Q: The target is the bacterial molybdopterin synthase sulfur carrier subunit: MIKVLFFASLREQLGCDAIEVPADALGSVADLRSTLAGKGEAWQAALSHEQLQVAVNQELSNMQAAISDGDEIAFFPPVTGG

The starting binder is: PSARIRLLMYLFNLIESILNDPDASENNIDVAIDLFFWLKGLPESGAEKVKSLPKEEKKAVAEKMYEIVKEELEREQ

This is the structural model for those sequences.
């Protein structure tokens, strides 16, 4: 299982603070992002932001990063004036 | 620097920008709170309590987080 955390306004947008997803068929953060976006309209809107930030196992990362079973992944909004 | 130190530096800079901007968004403050609790291994319920505070009180907590992160970064160097 991969644990996925949502910070700040993403929690309110999704109504969800954390979920666990099976690691099967997920090779990258981008794969995870696409899978989660498919859960519904709110998920697509929250996770499609061009400046969406991600950290993998407490390391600032990007959408191309590899992910594995047991990983902890945090998505959070950009911290600019928005 | 290690991955943890890079994220601590990111958090340090984020908090610094919050404290220097009287119009800092509550979203930025909430990101800082969530990152701090995650990095320190502190309970998510504690982060939620802090995020439920009025913005001025969140900024007071951010001042304390700033000092803690600064101290940790100084030890790592």
């Amino acid at each position: 299982m991969i644990k996925v955390l949502f910070f700040a306004s993403l929690r309110e947008q999704l109504g969800c603070d954390a979920i666990e997803v099976p690691a099967d068929a997920l090779g990258s953060v981008a794969d995870l992002r696409s899978t989660l976006a498919g859960k519904g309209e709110a998920w697509q809107a929250a996770l499609s932001h061009e400046q969406l930030q991600v950290a993998v196992n407490q390391e600032l990362s990007n959408m191309q990063a590899a992910i594995s079973d047991g990983d902890e992944i945090a998505f959070f909004p950009p911290v600019t004036g928005g | 620097p290690s991955a943890r130190i890079r994220l601590l530096m990111y958090l340090f800079n984020l908090i610094e920008s919050i404290l220097n901007d009287p119009d800092a968004s509550e979203n930025n403050i909430d990101v800082a709170i969530d990152l701090f609790f995650w990095l320190k291994g502190l309970p998510e319920s504690g982060a939620e309590k802090v995020k439920s505070l009025p913005k001025e009180e969140k900024k007071a907590v951010a001042e304390k987080m700033y000092e803690i992160v600064k101290e940790e970064l100084e030890r790592e160097q």

A: All structures and binding outcomes here are computed predictions, with no experiment behind them.

Q: Does A3G, in the binder's first helix, favour binding or disfavour it?

A: Favours it, by prediction. Ala3 rests against the target's Glu59, whereas Gly3 makes a backbone-to-backbone hydrogen bond with target Leu60. Binder Arg6 trades its salt bridge with target Glu59 for a hydrogen bond to that same backbone, and binder Arg4 gains one to target Gln58. Removing the methyl group may let the helix settle closer. Gly3 is carried forward.

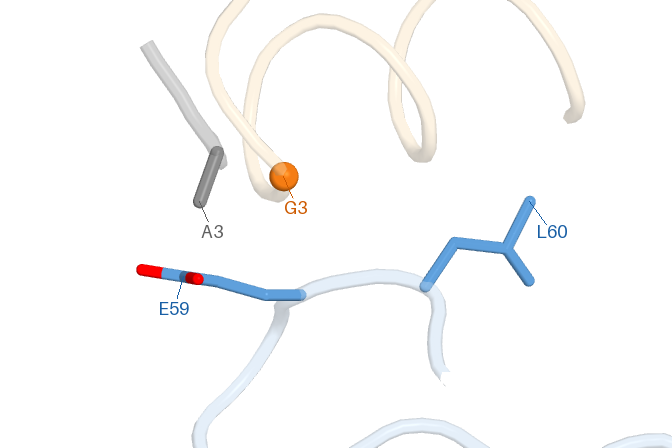
A3G beside target Glu59 and Leu60, with the old side chain in gray, the new residue in orange and target residues in blue. In every panel, a dashed line is a polar contact in that particular model; the text goes by what most predictions agree on, which may be fewer bonds.

Q: What's the likely effect of L14H in the first helix together with D34K in the second?

A: Likely a large loss in predicted binding. His14 touches target Val79 as leucine does. Lys34 stays against target Phe7 but loses the aspartate's hydrogen bond to the backbone of target Ala8, and it brings positive charge near target Arg11. That makes D34K the likelier cause, though the pair doesn't isolate it. Neither mutation is kept.

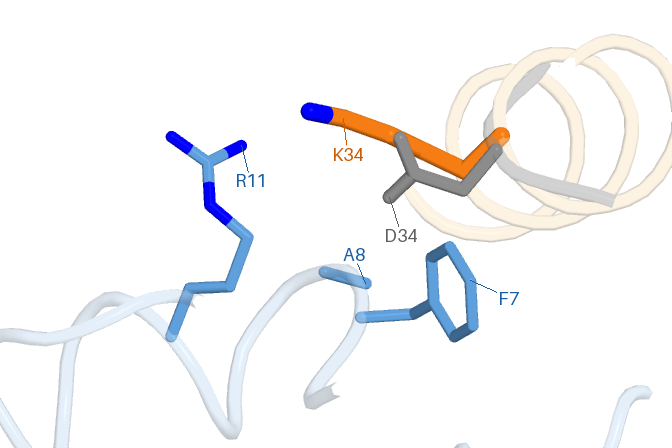
D34K with target Phe7, Ala8 and Arg11.

Q: Is the W38S variant predicted to bind less well than the best design so far?

A: Yes, much weaker binding is predicted. Trp38, in the binder's second helix, lies against the target's Leu5, Phe7, Ala55, Gln58, Glu72 and Ala74, and hydrogen-bonds to Glu72 and, through its backbone, Gln58. Serine only grazes Phe7, Gln58 and Glu72, presumably leaving this largely nonpolar patch uncovered. Trp38 stays.

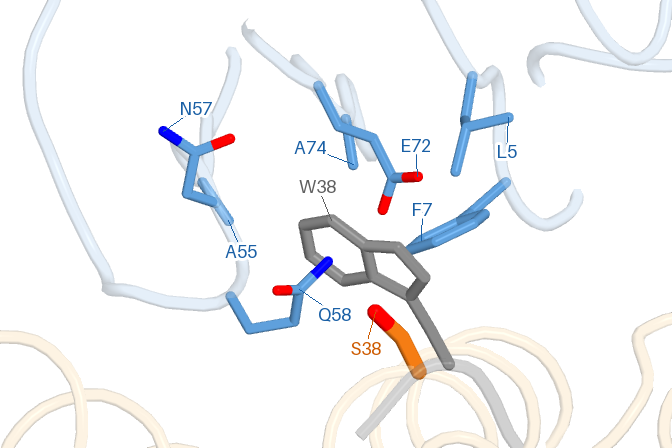
W38S with target Leu5, Phe7, Ala55, Asn57, Gln58, Glu72 and Ala74.

Q: Does D30H, in the second helix, favour binding or disfavour it?

A: The prediction favours it. Aspartate and histidine both sit against target Ala8, and elsewhere binder Leu7 merely loses touch with target Glu59, so the contacts don't explain the gain. His30 joins Gly3 in the best design so far.

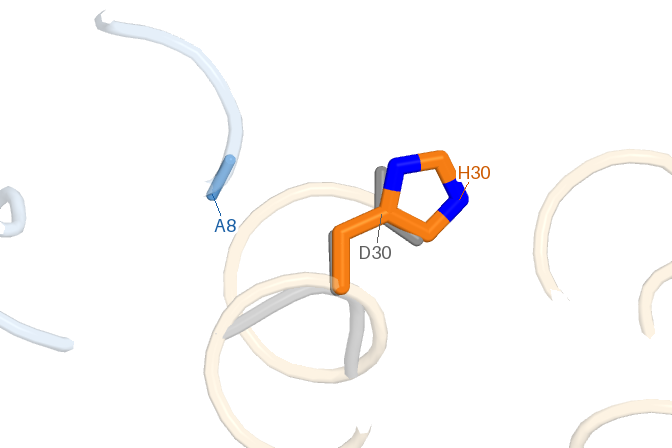
D30H beside target Ala8.

Q: What's the likely effect of D34T?

A: Likely a large loss in binding, as modelled. In the best design so far, Asp34 touches target Phe7, hydrogen-bonds to the backbone of target Ala8 and forms a salt bridge with target Arg11. Threonine retains only the Phe7 contact. The site appears to need a carboxylate, which can both accept a hydrogen bond and pair with arginine, and that also fits the lysine variant. Asp34 stays.

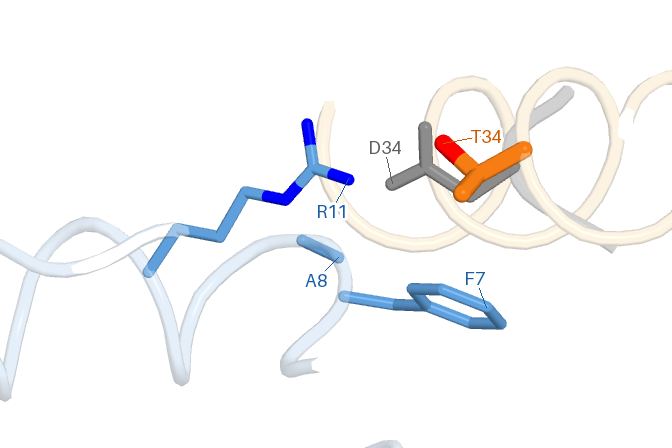
D34T with target Phe7, Ala8 and Arg11.

Q: Is weaker binding expected with V31F and W38Y together, both in the second helix?

A: Yes, far weaker binding is expected. Val31 contacts the target's Ala8, Pro77 and Val79; the bulkier phenylalanine gives up Val79 and reaches target Phe7 and Phe76. Tyr38 covers much of the tryptophan's patch and adds a hydrogen bond to the backbone of target Gln58, but loses target Ala55 and the hydrogen bond to target Glu72. Binder Tyr10 also shifts its contacts, suggesting a wider change in fit. Either mutation could be responsible, and both are dropped.

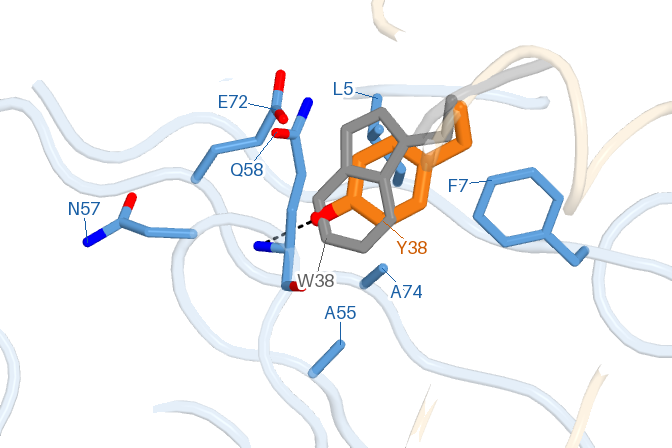
W38Y with target Leu5, Phe7, Ala55, Asn57, Gln58, Glu72 and Ala74.

Q: Does D23N favour binding or disfavour it?

A: Neither, it seems from the prediction. This binder loop position makes no lasting contact with the target as aspartate or asparagine, so its charge probably matters little. Asp23 remains.

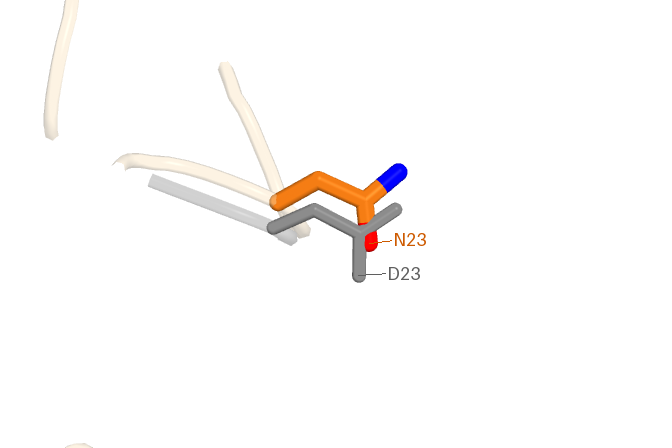
D23N, with no target residue near enough to draw.

Q: What's the likely effect of L7S in the first helix plus N27Q in the second?

A: Likely a loss in predicted binding. Leu7 nestles against target Gln58 and Leu60. Serine hydrogen-bonds to their backbones instead, but binder Gly3 and Arg6 lose their own bonds to Leu60. Gln27 keeps a hydrogen bond to target Ser9 and touches target Pro77, yet lacks the asparagine's bond to the Ser9 backbone. The new contacts apparently fail to repay those lost, though the blame can't be divided. Neither mutation is kept.

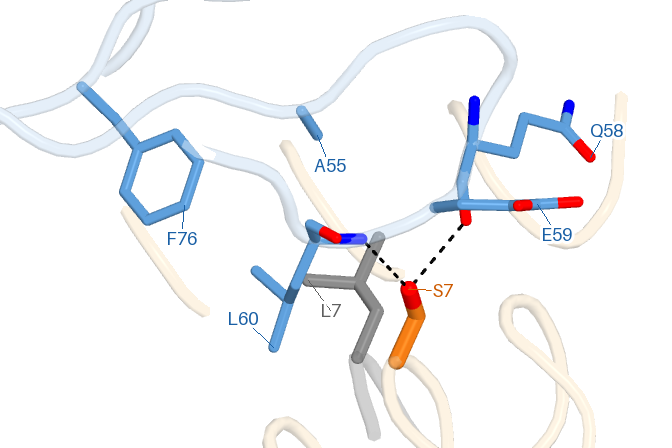
L7S with target Ala55, Gln58, Glu59, Leu60 and Phe76.

Q: Would the Y10I variant be expected to bind less well than the best design so far?

A: Yes, weaker binding is predicted. From the binder's first helix, Tyr10 spans target Leu60 and Phe76. Isoleucine reaches only Leu60, and binder Arg6 loses its hydrogen bond to that residue's backbone. The long aromatic side chain seems better suited to bridging these hydrophobic residues. Tyr10 stays.

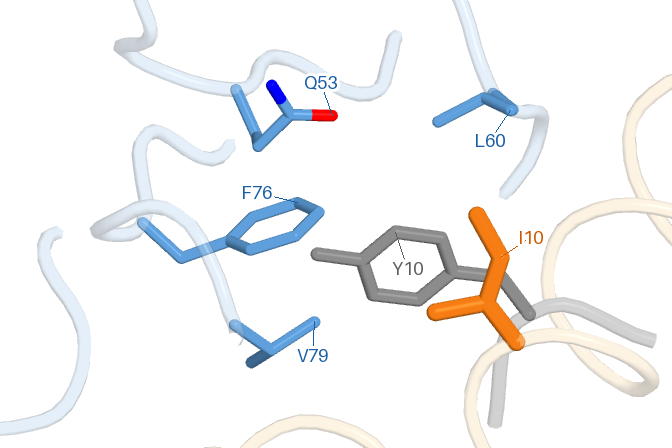
Y10I with target Gln53, Leu60, Phe76 and Val79.

Q: Does L7I favour binding or disfavour it?

A: Disfavours it, as modelled. Isoleucine keeps leucine's contacts with target Gln58 and Leu60 and adds Glu59. However, binder Gly3 and Arg6 lose their hydrogen bonds to the Leu60 backbone, just as in the variant carrying Ser7. Leucine's shape may seat the start of the helix in a way that its beta-branched isomer cannot. Leu7 is retained.

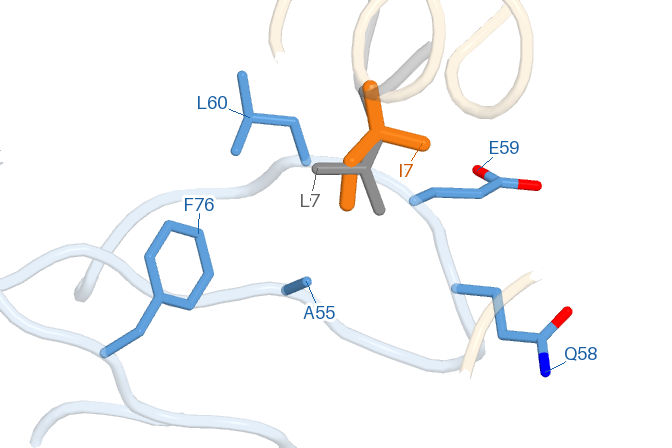
L7I with target Ala55, Gln58, Glu59, Leu60 and Phe76.

Q: What's the likely effect of L35H in the second helix with E48K in the third?

A: Likely a large loss in binding, by prediction. His35 meets target Phe7 and Phe76 as leucine does, but puts a polar ring in a hydrophobic spot. Lys48 gives up the glutamate's salt bridge with target Arg11 and finds no stable partner on the target. Both are plausible costs that this variant cannot separate, and both mutations are discarded.

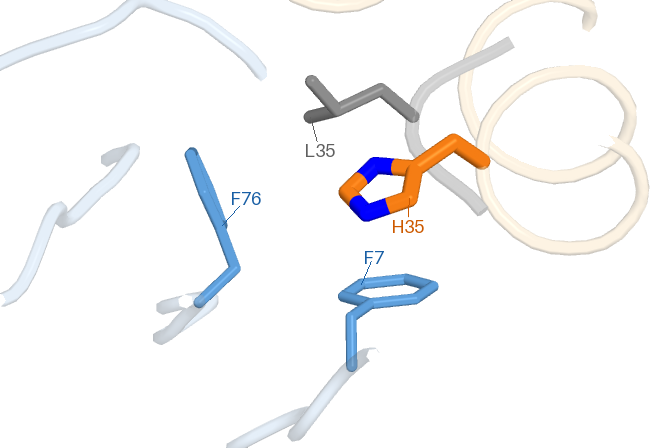
L35H with target Phe7 and Phe76.

Q: Would R6E, in the first helix, be expected to weaken binding?

A: Yes, weaker binding is expected. Arg6 lies along target Leu60 and hydrogen-bonds to its backbone, while glutamate hardly reaches it. Glutamate is shorter and cannot donate that bond, and its charge may be unwelcome near target Glu59. Arg6 stays.

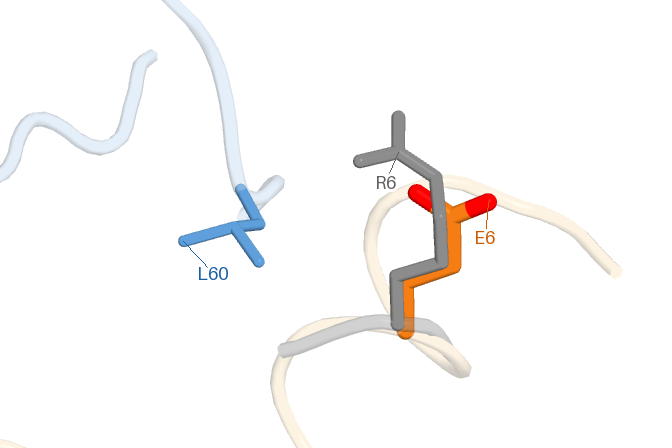
R6E beside target Leu60.

Q: Does I5L favour binding or disfavour it?

A: Neither, the prediction suggests. Although position 5 is in the binder's first helix, neither isoleucine nor leucine there engages the target consistently. The best design so far is unchanged.

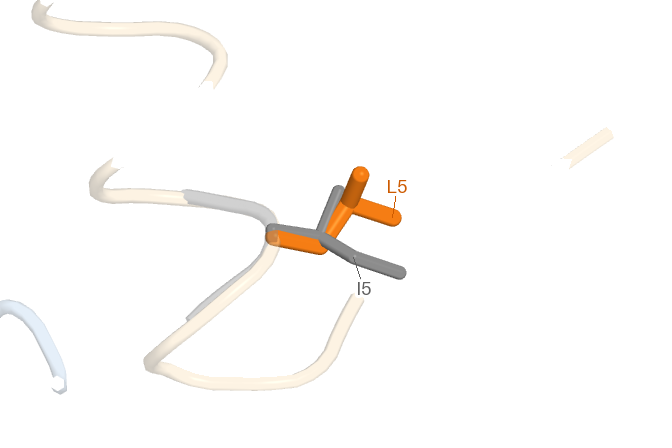
I5L, with no target residue close enough to show.

Q: What's the likely effect of L14V?

A: Likely no real change in predicted binding. The smaller valine preserves leucine's contact with target Val79, so this first-helix position seems to allow some variation in size. Leu14 remains.

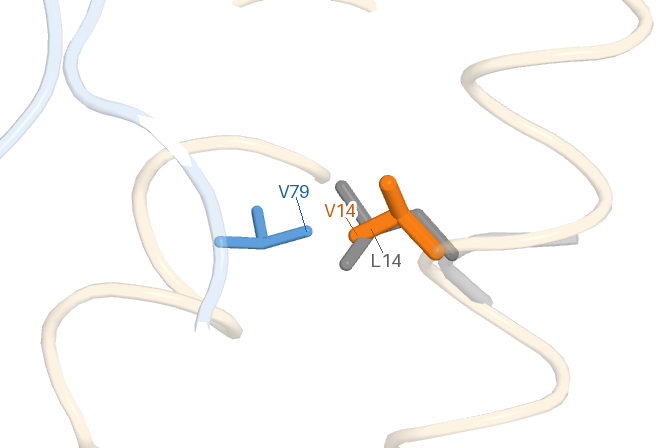
L14V beside target Val79.

Q: Is the W38V variant expected to bind less well than the best design so far?

A: Yes, much weaker binding is predicted. Of the broad target patch under the tryptophan, valine touches only Phe7, and the hydrogen bonds to target Gln58 and Glu72 disappear. Taken with the serine variant, this suggests that a small side chain cannot fill the site, whether polar or hydrophobic. Trp38 is retained.

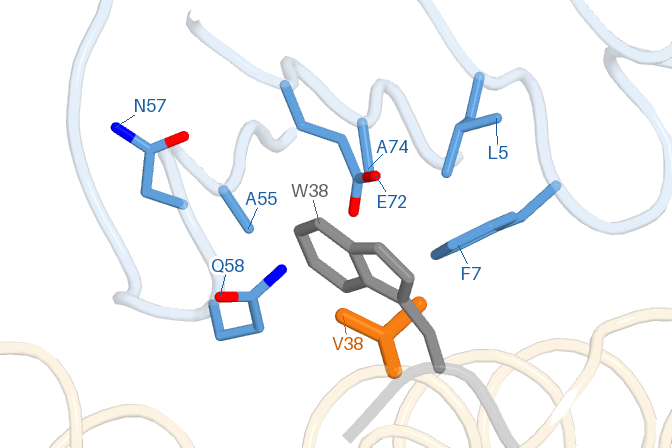
W38V with target Leu5, Phe7, Ala55, Asn57, Gln58, Glu72 and Ala74.

Q: Does I5L combined with N28D, in the second helix, favour binding or disfavour it?

A: Favours it, by prediction. Asn28 touches target Val79 and hydrogen-bonds to the backbone of target Thr80. Aspartate keeps these, rests against Thr80, and adds hydrogen bonds to its side chain and to the backbone of target Gly81. Binder Ser17 now also touches Gly81 and bonds to the backbone of target Gly82. Leu5 still has no lasting target contact and makes little difference alone, so N28D probably drives the gain, its carboxylate helping to hold the target's C-terminal tail. Both mutations are carried forward.

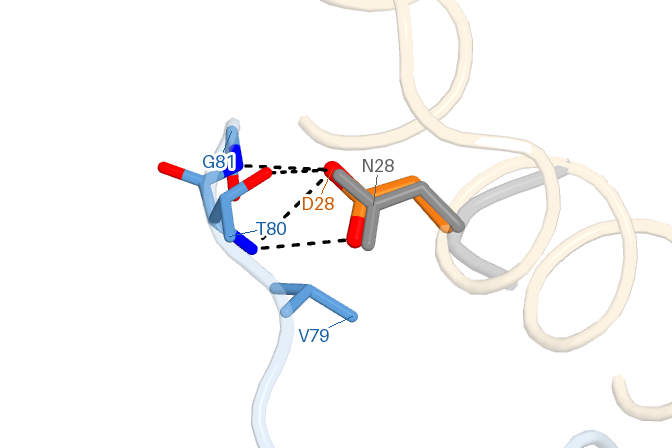
N28D with target Val79, Thr80 and Gly81.

Q: What's the likely effect of L42K?

A: Likely no real change in binding, as modelled. The position lies in a binder loop where neither leucine nor lysine stays in touch with the target, which may be why the added charge is tolerated. Leu42 remains.

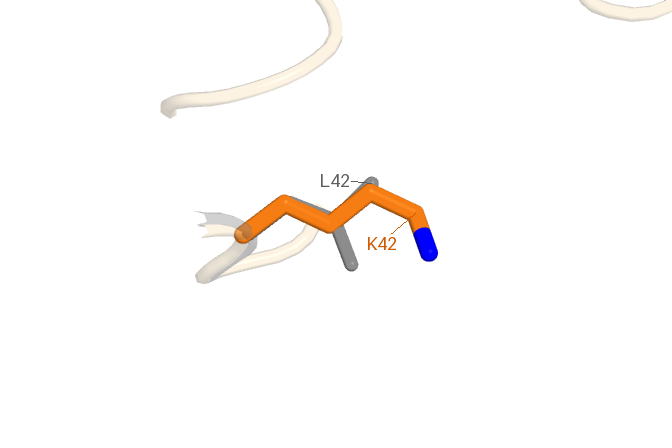
L42K, with no target residue near enough to draw.

Q: Which design comes out best overall?

A: The one carrying A3G, I5L, N28D and D30H. It is predicted to bind far better than the starting binder, and its interface is modelled with confidence.

Its sequence is: PSGRLRLLMYLFNLIESILNDPDASENDIHVAIDLFFWLKGLPESGAEKVKSLPKEEKKAVAEKMYEIVKEELEREQ

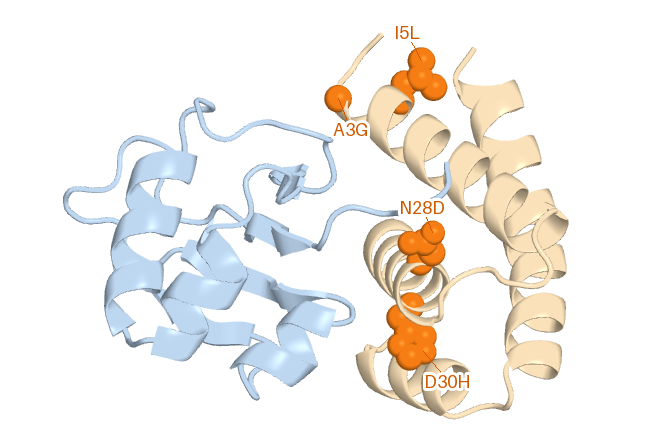
The whole final complex, with the target in pale blue, the binder in pale orange and the side chains that differ from the start as orange spheres.

Q: What does this target want from a binder?

A: The predictions favour a second helix built around Trp38 and Asp34. The large indole covers the target's strands around Phe7, while the carboxylate meets the target's Ala8 backbone and Arg11. Alongside them, the binder's aliphatic Val31 and Leu35 meet target Phe76 and nearby hydrophobic residues, and binder Glu48 pairs with Arg11, though the evidence for these positions comes only from paired mutations.

On the first helix, the predictions favour Gly3, Arg6 and Leu7, which together appear to support hydrogen bonding to the target's Leu60 backbone, and an aromatic Tyr10 that reaches target Phe76. They also point to a hydrogen-bond acceptor, Asp28, facing the target's tail, and prefer histidine to aspartate at binder position 30 for no clear reason. Binder positions 5, 14, 23 and 42 tolerate the single substitutions tried.

The predictions argue against shrinking the binder's Trp38, removing the carboxylate of Asp34, reversing the charge of Arg6, or putting isoleucine at position 7 or 10. Even a conservative mutation that adds a contact can be disfavoured when its neighbours lose their hydrogen bonds to the target's backbone.